Side-chain swaps in a minibinder against a DUF2795 domain-containing protein

The starting design is a 71-residue minibinder that lays two helices against a largely helical site on its target, a DUF2795 domain-containing protein from Euryarchaeota.

Target sequence: MTVSSMRGMKESATGGMSKVAGSLQELDPRIIEQITSKINFPASKDNLISQAKESGAPQGLLDTLNQFEDKQYNSQEDIKSEFQKVQQK

Starting binder sequence: SNPIELEAKRLRDDIDNLKMYRNVLRVMQRKLVAASSSTLEKAMINAAYNRKIAKTNRRIRRAKRELAALQ

This is the structural model for those sequences.
Amino acid sequence: MTVSSMRGMKESATGGMSKVAGSLQELDPRIIEQITSKINFPASKDNLISQAKESGAPQGLLDTLNQFEDKQYNSQEDIKSEFQKVQQK
Amino acid sequence: SNPIELEAKRLRDDIDNLKMYRNVLRVMQRKLVAASSSTLEKAMINAAYNRKIAKTNRRIRRAKRELAALQ
């Protein structure tokens, strides 16, 4: 076992910490609320995702929207309902 | 709208927003764990996300208690 091998293990663990910190930094309740409140309705699933991307949505929100049912969304209440369904999966 | 109804709506919106945030945290947690090849990295991801989720759960419970106190 060489110093390079131990350094590689440390860098992998440190890389994991950086990845976690970066993803958590982007996830903020205010940003999610701001983006979901700016959606123009009616919107298809794909259009919803496109509007969120244009508003600067973090990847965690985009990944969640990708799990939404492929249907038309008519109001913010429909978004809230769909979030509850995804949470159960 | 009277002040009590406005505050109740504010609390319901806060609760809904926190639930959406919690869902996004869970989705990202599952994605990062699935992409990790390291038991240590998985444990670090879970510890960080579980801590954030627990904090969010406490905020939801507090908001629900405040809402109940108005009604």

All structures and effects on binding described here are computed, not measured.

Binder helix 1 supplies most of the interface. Its Met20, Tyr21, Val24, Leu25 and Met28 cover a mostly nonpolar patch around target Leu27, Ile32, Gly60, Leu61 and Phe83. Salt bridges flank this patch, joining binder Asp16 to target Lys80 and binder Lys31 to target Asp63. On binder helix 2, Met44, Ile45, Tyr49 and Lys52 follow target Met17, Val20 and Leu24. This design is the current lead at the outset.

Variant 1. K31E, in helix 1, is predicted to be deleterious. Binder Lys31 forms a salt bridge with target Asp63, whereas glutamate puts a negative charge beside that same acid. Trading attraction for repulsion is the likely cost.

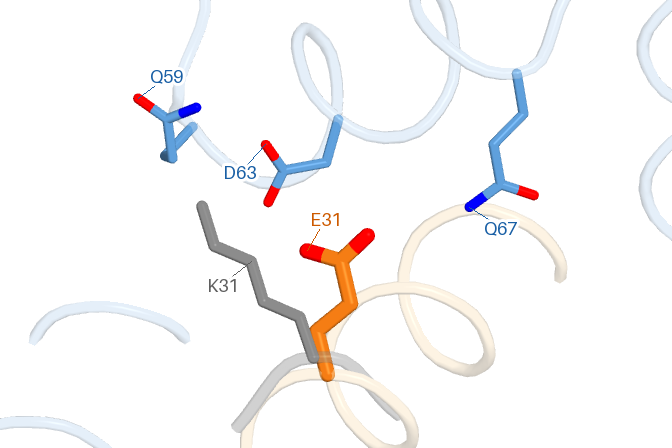
K31E, with the old side chain in gray, the new one in orange, and target Gln59, Asp63 and Gln67 in blue. Each close-up shows one of several predicted models, with close polar atoms joined by dashes; the text goes by what most predictions agree on, which may be fewer bonds.

Variant 2. D16Y, in helix 1, is computed to be unfavorable. The swap removes the carboxylate that pairs with target Lys80, which may account for the result. The variant cannot be placed reliably on the target, so the tyrosine's contacts are unknown.

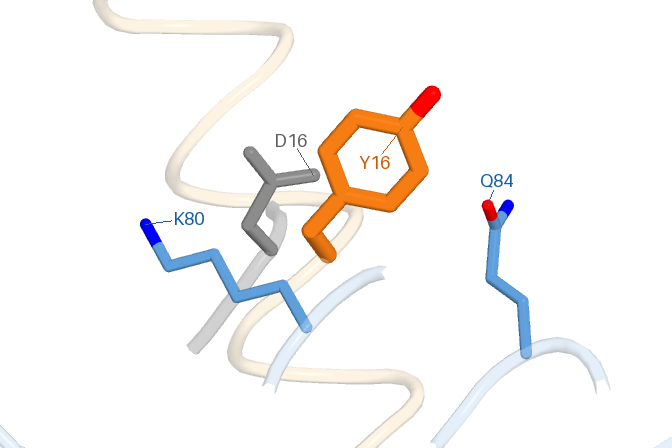
D16Y, shown with target Lys80 and Gln84.

Variant 3. V24F is predicted to be strongly deleterious. Binder Val24 sits in the middle of the helix 1 contact face, against target Leu27, Ile32, Gly60, Leu61 and Thr64. No dependable binding arrangement emerges with phenylalanine. The ring is probably too large for a space that suits valine.

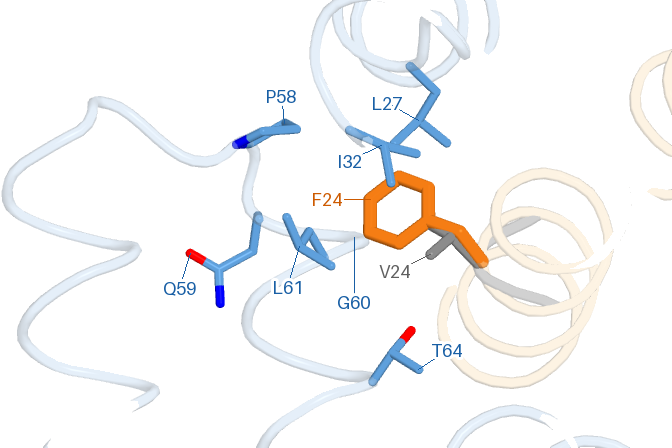
V24F laid onto the earlier design's pose, with target Leu27, Ile32, Gly60, Leu61 and Thr64 among the residues drawn.

Variant 4. L32H, in helix 1, is computed to be strongly favorable. Leucine rests against target Lys19, while histidine meets target Val20. Elsewhere, binder Leu18 reaches target Pro29, binder Asn17 gains hydrogen bonds to the backbone of target Pro29 and Glu33, and binder Glu41 loses its salt bridge to target Lys19. The Asn17 and Glu41 changes also accompany K31E, so they are unlikely to be the explanation. A compact polar ring may fit this spot better, though the contacts do not account for so large a gain. This variant becomes the current lead.

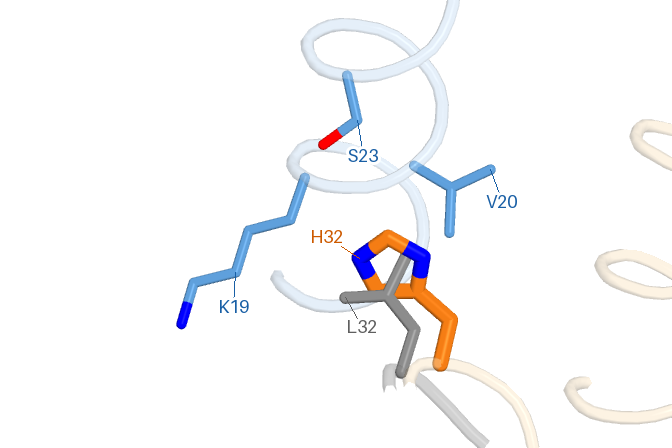
L32H, shown with target Lys19, Val20 and Ser23.

Variant 5. R30L, in helix 1, is predicted to be deleterious relative to the new lead. Binder Arg30 only grazes target Gln67, Val86 and Lys89, and leucine finds no lasting contact. A long charged side chain may suit this rim better than a hydrophobic one, but the contacts offer little evidence.

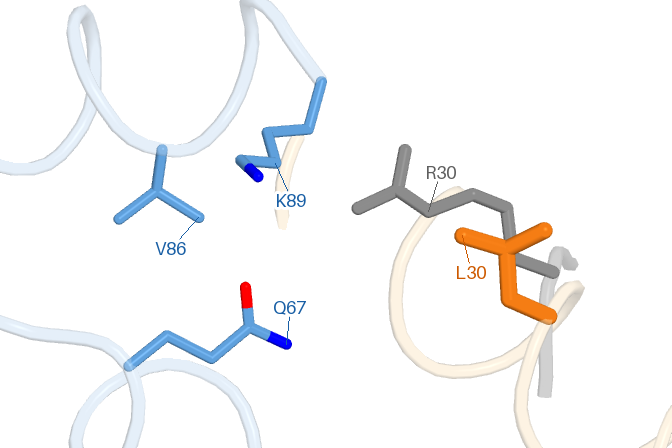
R30L, shown with target Gln67, Val86 and Lys89.

Variant 6. The helix 2 swap E41S is predicted to be neutral. In the current lead, binder Glu41 just brushes target Ala13, Gly16 and Met17, and serine has no consistent partner. There seems to be little to lose here, and the swap is not carried forward.

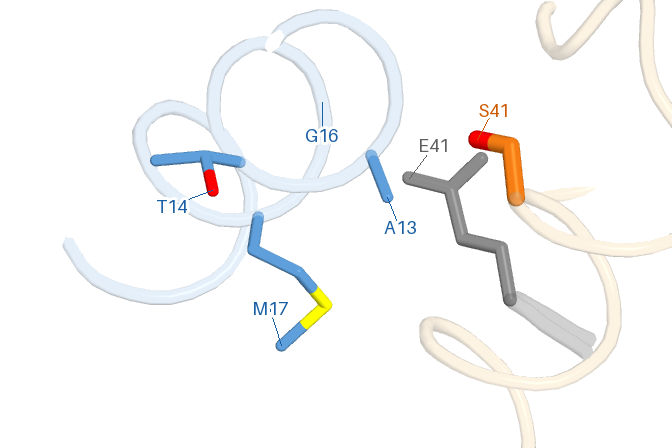
E41S, shown with target Ala13, Thr14, Gly16 and Met17.

Variant 7. V24E is computed to be strongly unfavorable. In the current lead, binder Val24 nestles among target Leu27, Gly60, Leu61, Thr64 and Phe83. Glutamate holds no stable contact, and the binder sits differently on the target, probably because burying a charge in this nonpolar patch is costly.

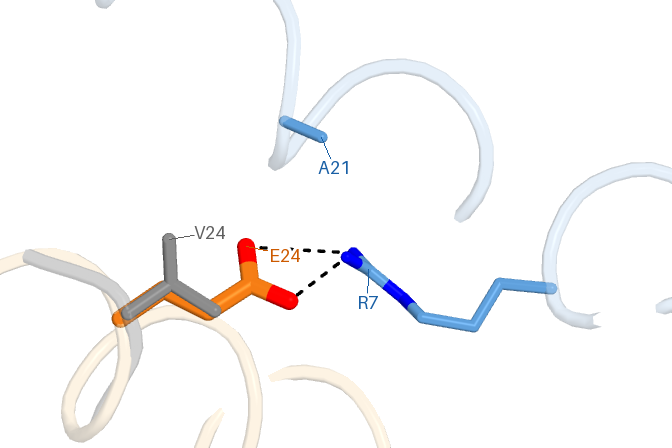
V24E, with the old binder laid onto the new pose and target Arg7 and Ala21 drawn.

Variant 8. D16W is predicted to be strongly deleterious. Tryptophan spreads over target Ile32, Ile79, Lys80 and Phe83 but cannot keep the aspartate's salt bridge to Lys80, although binder Asp13 picks one up. Binder Asn23 loses its hydrogen bond to the backbone of target Phe83, and binder Val24 loses target Thr64. The added surface apparently fails to repay the lost acid and the disturbed neighbors.

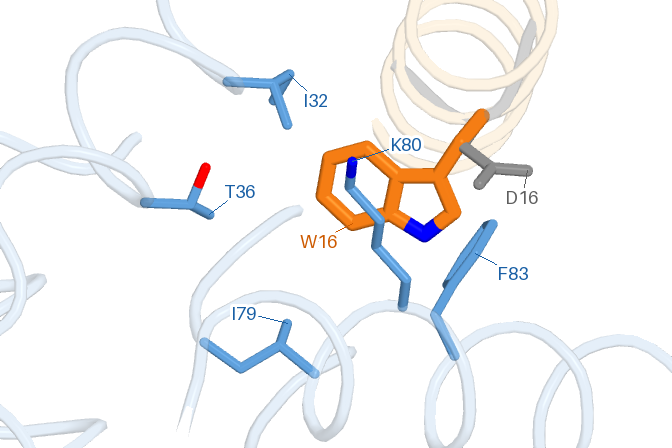
D16W, with the old binder laid onto the new pose and target Ile32, Thr36, Ile79, Lys80 and Phe83 drawn.

Variant 9. For D16R, the effect is computed to be strongly unfavorable. Arginine forms a salt bridge with target Glu77 but brings a positive charge close to target Lys80, the aspartate's former partner. Binder Asn17 also loses its hydrogen bonds to the target backbone. Taken together, the tyrosine, tryptophan and arginine results suggest that binder position 16 needs a small acid.

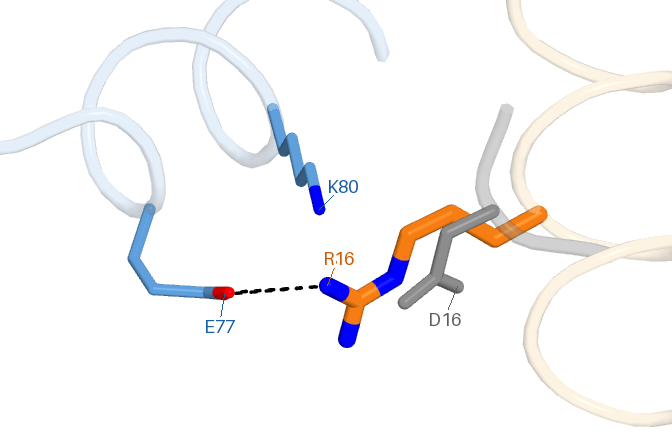
D16R, shown with target Glu77 and Lys80.

Variant 10. V24R is predicted to be strongly deleterious. The binder shifts to another pose, in which arginine lies against target Leu24 instead of the patch that valine fills. With phenylalanine and glutamate also disfavored, this site appears to tolerate neither bulk nor charge.

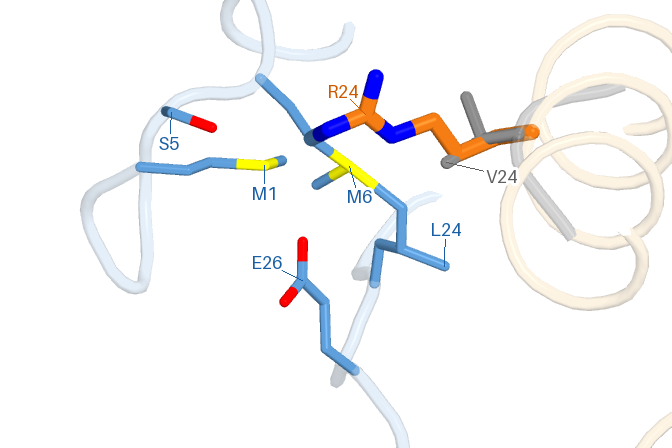
V24R, with the old binder laid onto the new pose and target Met1, Ser5, Met6, Leu24 and Glu26 drawn.

Variant 11. K31H is computed to be unfavorable. Histidine still touches target Asp63 and adds a hydrogen bond to target Gln67, but the lysine's salt bridge is gone. Since histidine is mostly uncharged at neutral pH, this agrees with K31E in suggesting that positive charge is what matters here.

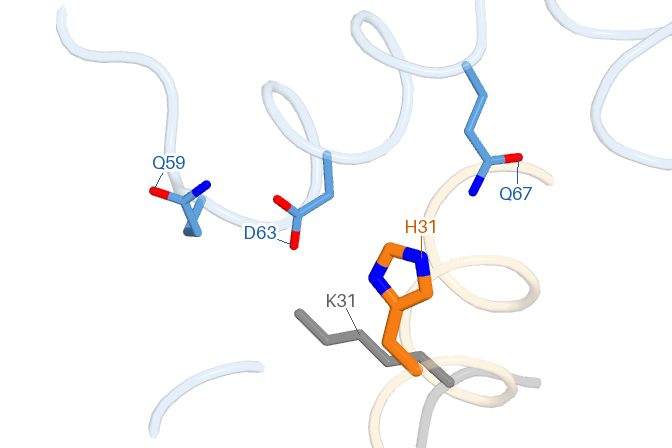
K31H, shown with target Gln59, Asp63 and Gln67.

Variant 12. The helix 2 swap K52N is predicted to be strongly deleterious. Binder Lys52 leans on target Leu24, which the shorter asparagine hardly reaches, and binder Asn17 loses its hydrogen bonds to the target backbone. Lysine's long hydrocarbon stem probably serves as a nonpolar contact, and asparagine's weaker preference for helices may add to the cost.

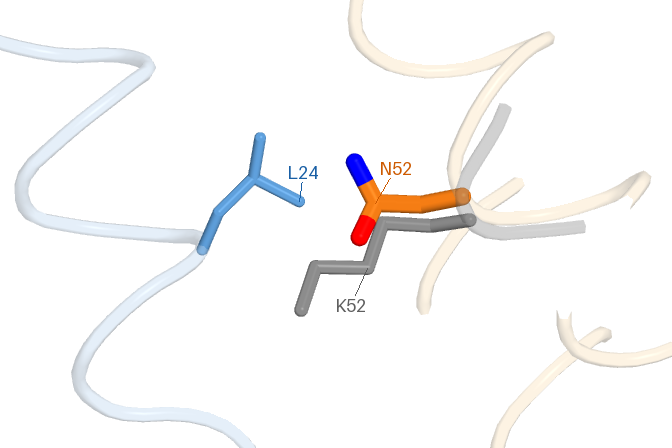
K52N, shown with target Leu24.

Variant 13. H32W is computed to be unfavorable. Tryptophan keeps the histidine's contact with target Val20 and extends to target Lys19 and Ser23. However, binder Tyr21 loses target Ile32, and binder Met28 loses target Ser23. The larger ring may gain its contacts at the expense of how helix 1 is seated.

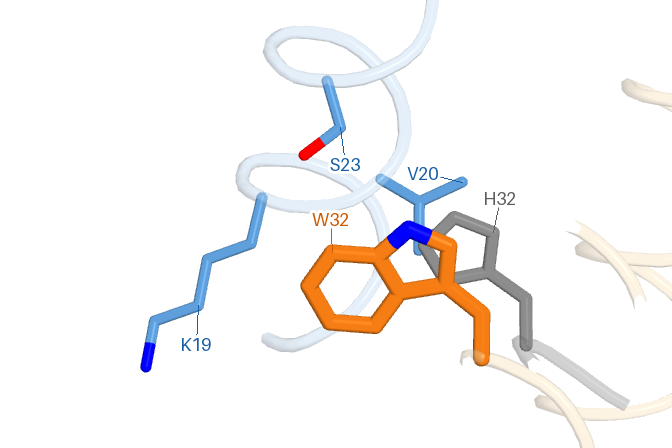
H32W, shown with target Lys19, Val20 and Ser23.

Variant 14. N17L, in helix 1, is predicted to be beneficial. Leucine gives up the asparagine's hydrogen bonds to the backbone of target Pro29 and Glu33, and instead fits against target Pro29, Ile32 and Glu33. Binder Met28 also gains target Leu24, while binder Leu18 draws back from target Pro29. Extending the hydrophobic face toward target Ile32 seems to be worth more than the hydrogen bonds. The current lead now carries L32H and N17L.

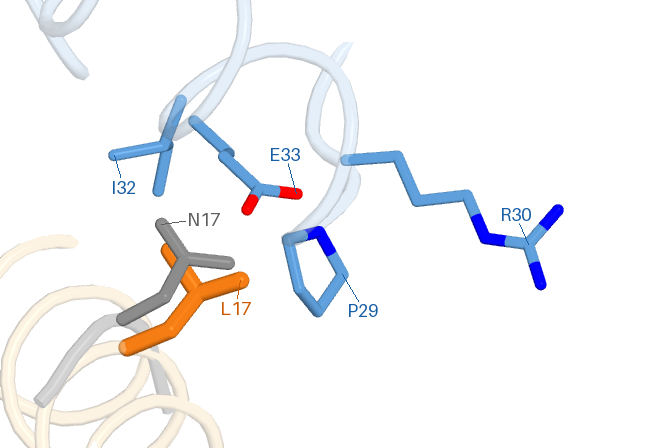
N17L, shown with target Pro29, Arg30, Ile32 and Glu33.

Variant 15. Against that lead, L17R is computed to be strongly unfavorable. Arginine stays in touch with target Pro29 and forms a salt bridge with target Glu33, but lacks the leucine's contact with target Ile32. Nonpolar packing appears to matter more here than charge pairing.

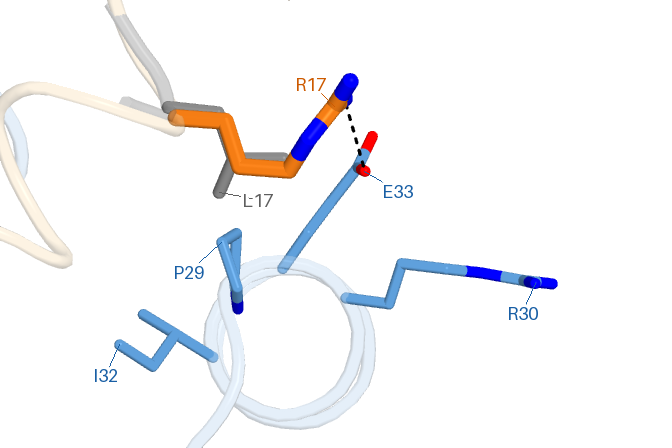
L17R, shown with target Pro29, Arg30, Ile32 and Glu33.

Variant 16. L18V, in helix 1, is predicted to be neutral. Binder Leu18 makes only glancing contact with target Pro29, and valine makes none that persists. This side chain seems to contribute little directly, and the current lead keeps leucine.

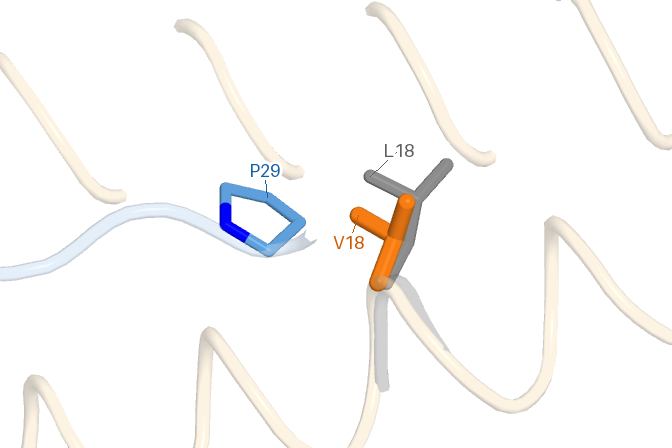
L18V, shown with target Pro29.

Variant 17. The helix 1 swap N23T is computed to be favorable. Binder Asn23 hydrogen-bonds to the backbone of target Phe83 and touches target Gln87. Threonine preserves both interactions, adds a hydrogen bond to Gln87, and sits snugly against target Phe83 and Val86. Its hydroxyl and methyl groups plausibly match this partly polar, partly hydrophobic surface. N23T joins L32H and N17L in the current lead.

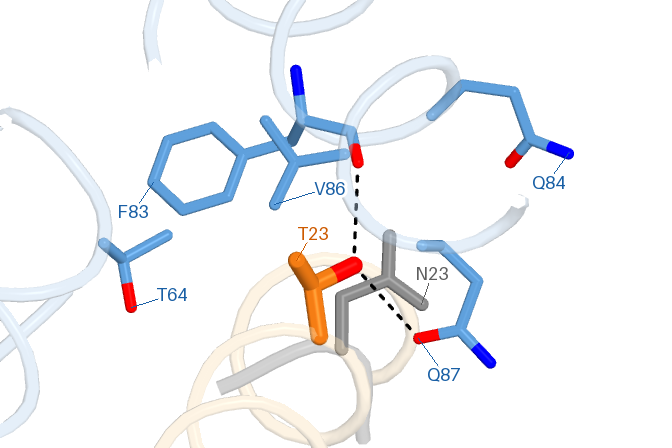
N23T, shown with target Thr64, Phe83, Gln84, Val86 and Gln87.

Variant 18. L18P is predicted to be deleterious. Proline loses the leucine's faint contact with target Pro29, but valine does so without penalty. The likelier cause is strain in binder helix 1, since proline lacks the backbone amide hydrogen that helical hydrogen bonding needs.

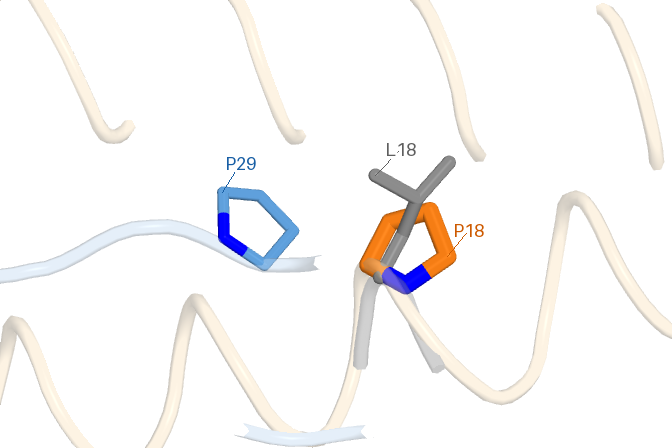
L18P, shown with target Pro29.

Variant 19. M44L, in helix 2, is predicted to be neutral. Methionine and leucine both rest on target Met17, so either nonpolar side chain seems adequate. The current lead retains methionine.

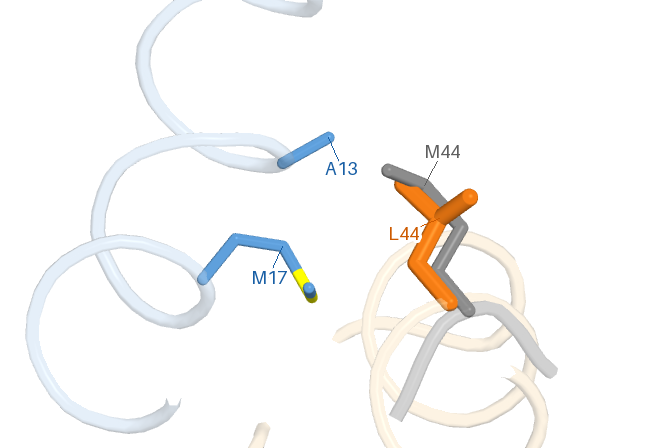
M44L, shown with target Ala13 and Met17.

The best design of the series carries N17L, N23T and L32H. It is computed to be strongly favorable relative to the start, and its interface is predicted with confidence. In this complex, binder His32 also forms a hydrogen bond with target Ser23.

Final binder sequence: SNPIELEAKRLRDDIDLLKMYRTVLRVMQRKHVAASSSTLEKAMINAAYNRKIAKTNRRIRRAKRELAALQ

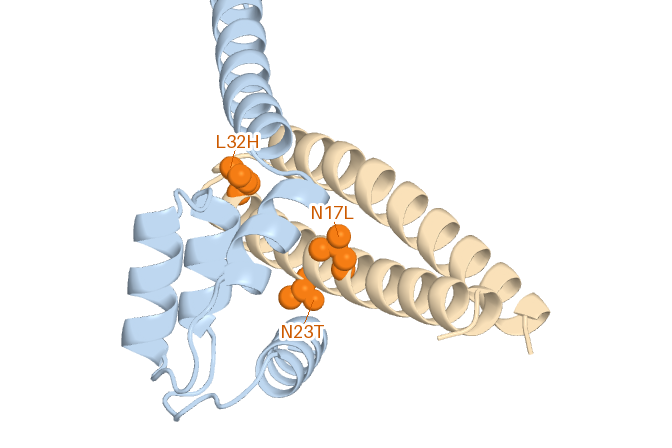
The whole final complex, with the target in pale blue, the binder in pale orange, and the side chains changed by N17L, N23T and L32H as orange spheres.

Against this target, the predictions favor a closely fitted hydrophobic face on binder helix 1, flanked by complementary charges. At its center, binder position 24 calls for a small nonpolar side chain such as valine, supported by binder Met20, Tyr21, Leu25, Val27 and Met28. On the flanks, binder Asp16 pairs with target Lys80 and binder Lys31 with target Asp63. Among the binder residues tried, the predictions prefer leucine at 17 to reach target Ile32, threonine at 23 to meet target Phe83, Val86 and Gln87, and histidine at 32 beside target Val20 and Ser23. On binder helix 2, they favor the long Lys52 against target Leu24, while position 41 accepts serine and position 44 accepts leucine.

In the binder, the predictions argue against bulk or charge at 24, aromatic or positive residues at 16, and loss of the positive charge at 31. They also disfavor arginine at 17, proline at 18, leucine at 30, tryptophan at 32 and asparagine at 52. A larger ring or a new salt bridge is not expected to help if it unsettles the packing and charge pairs already in place.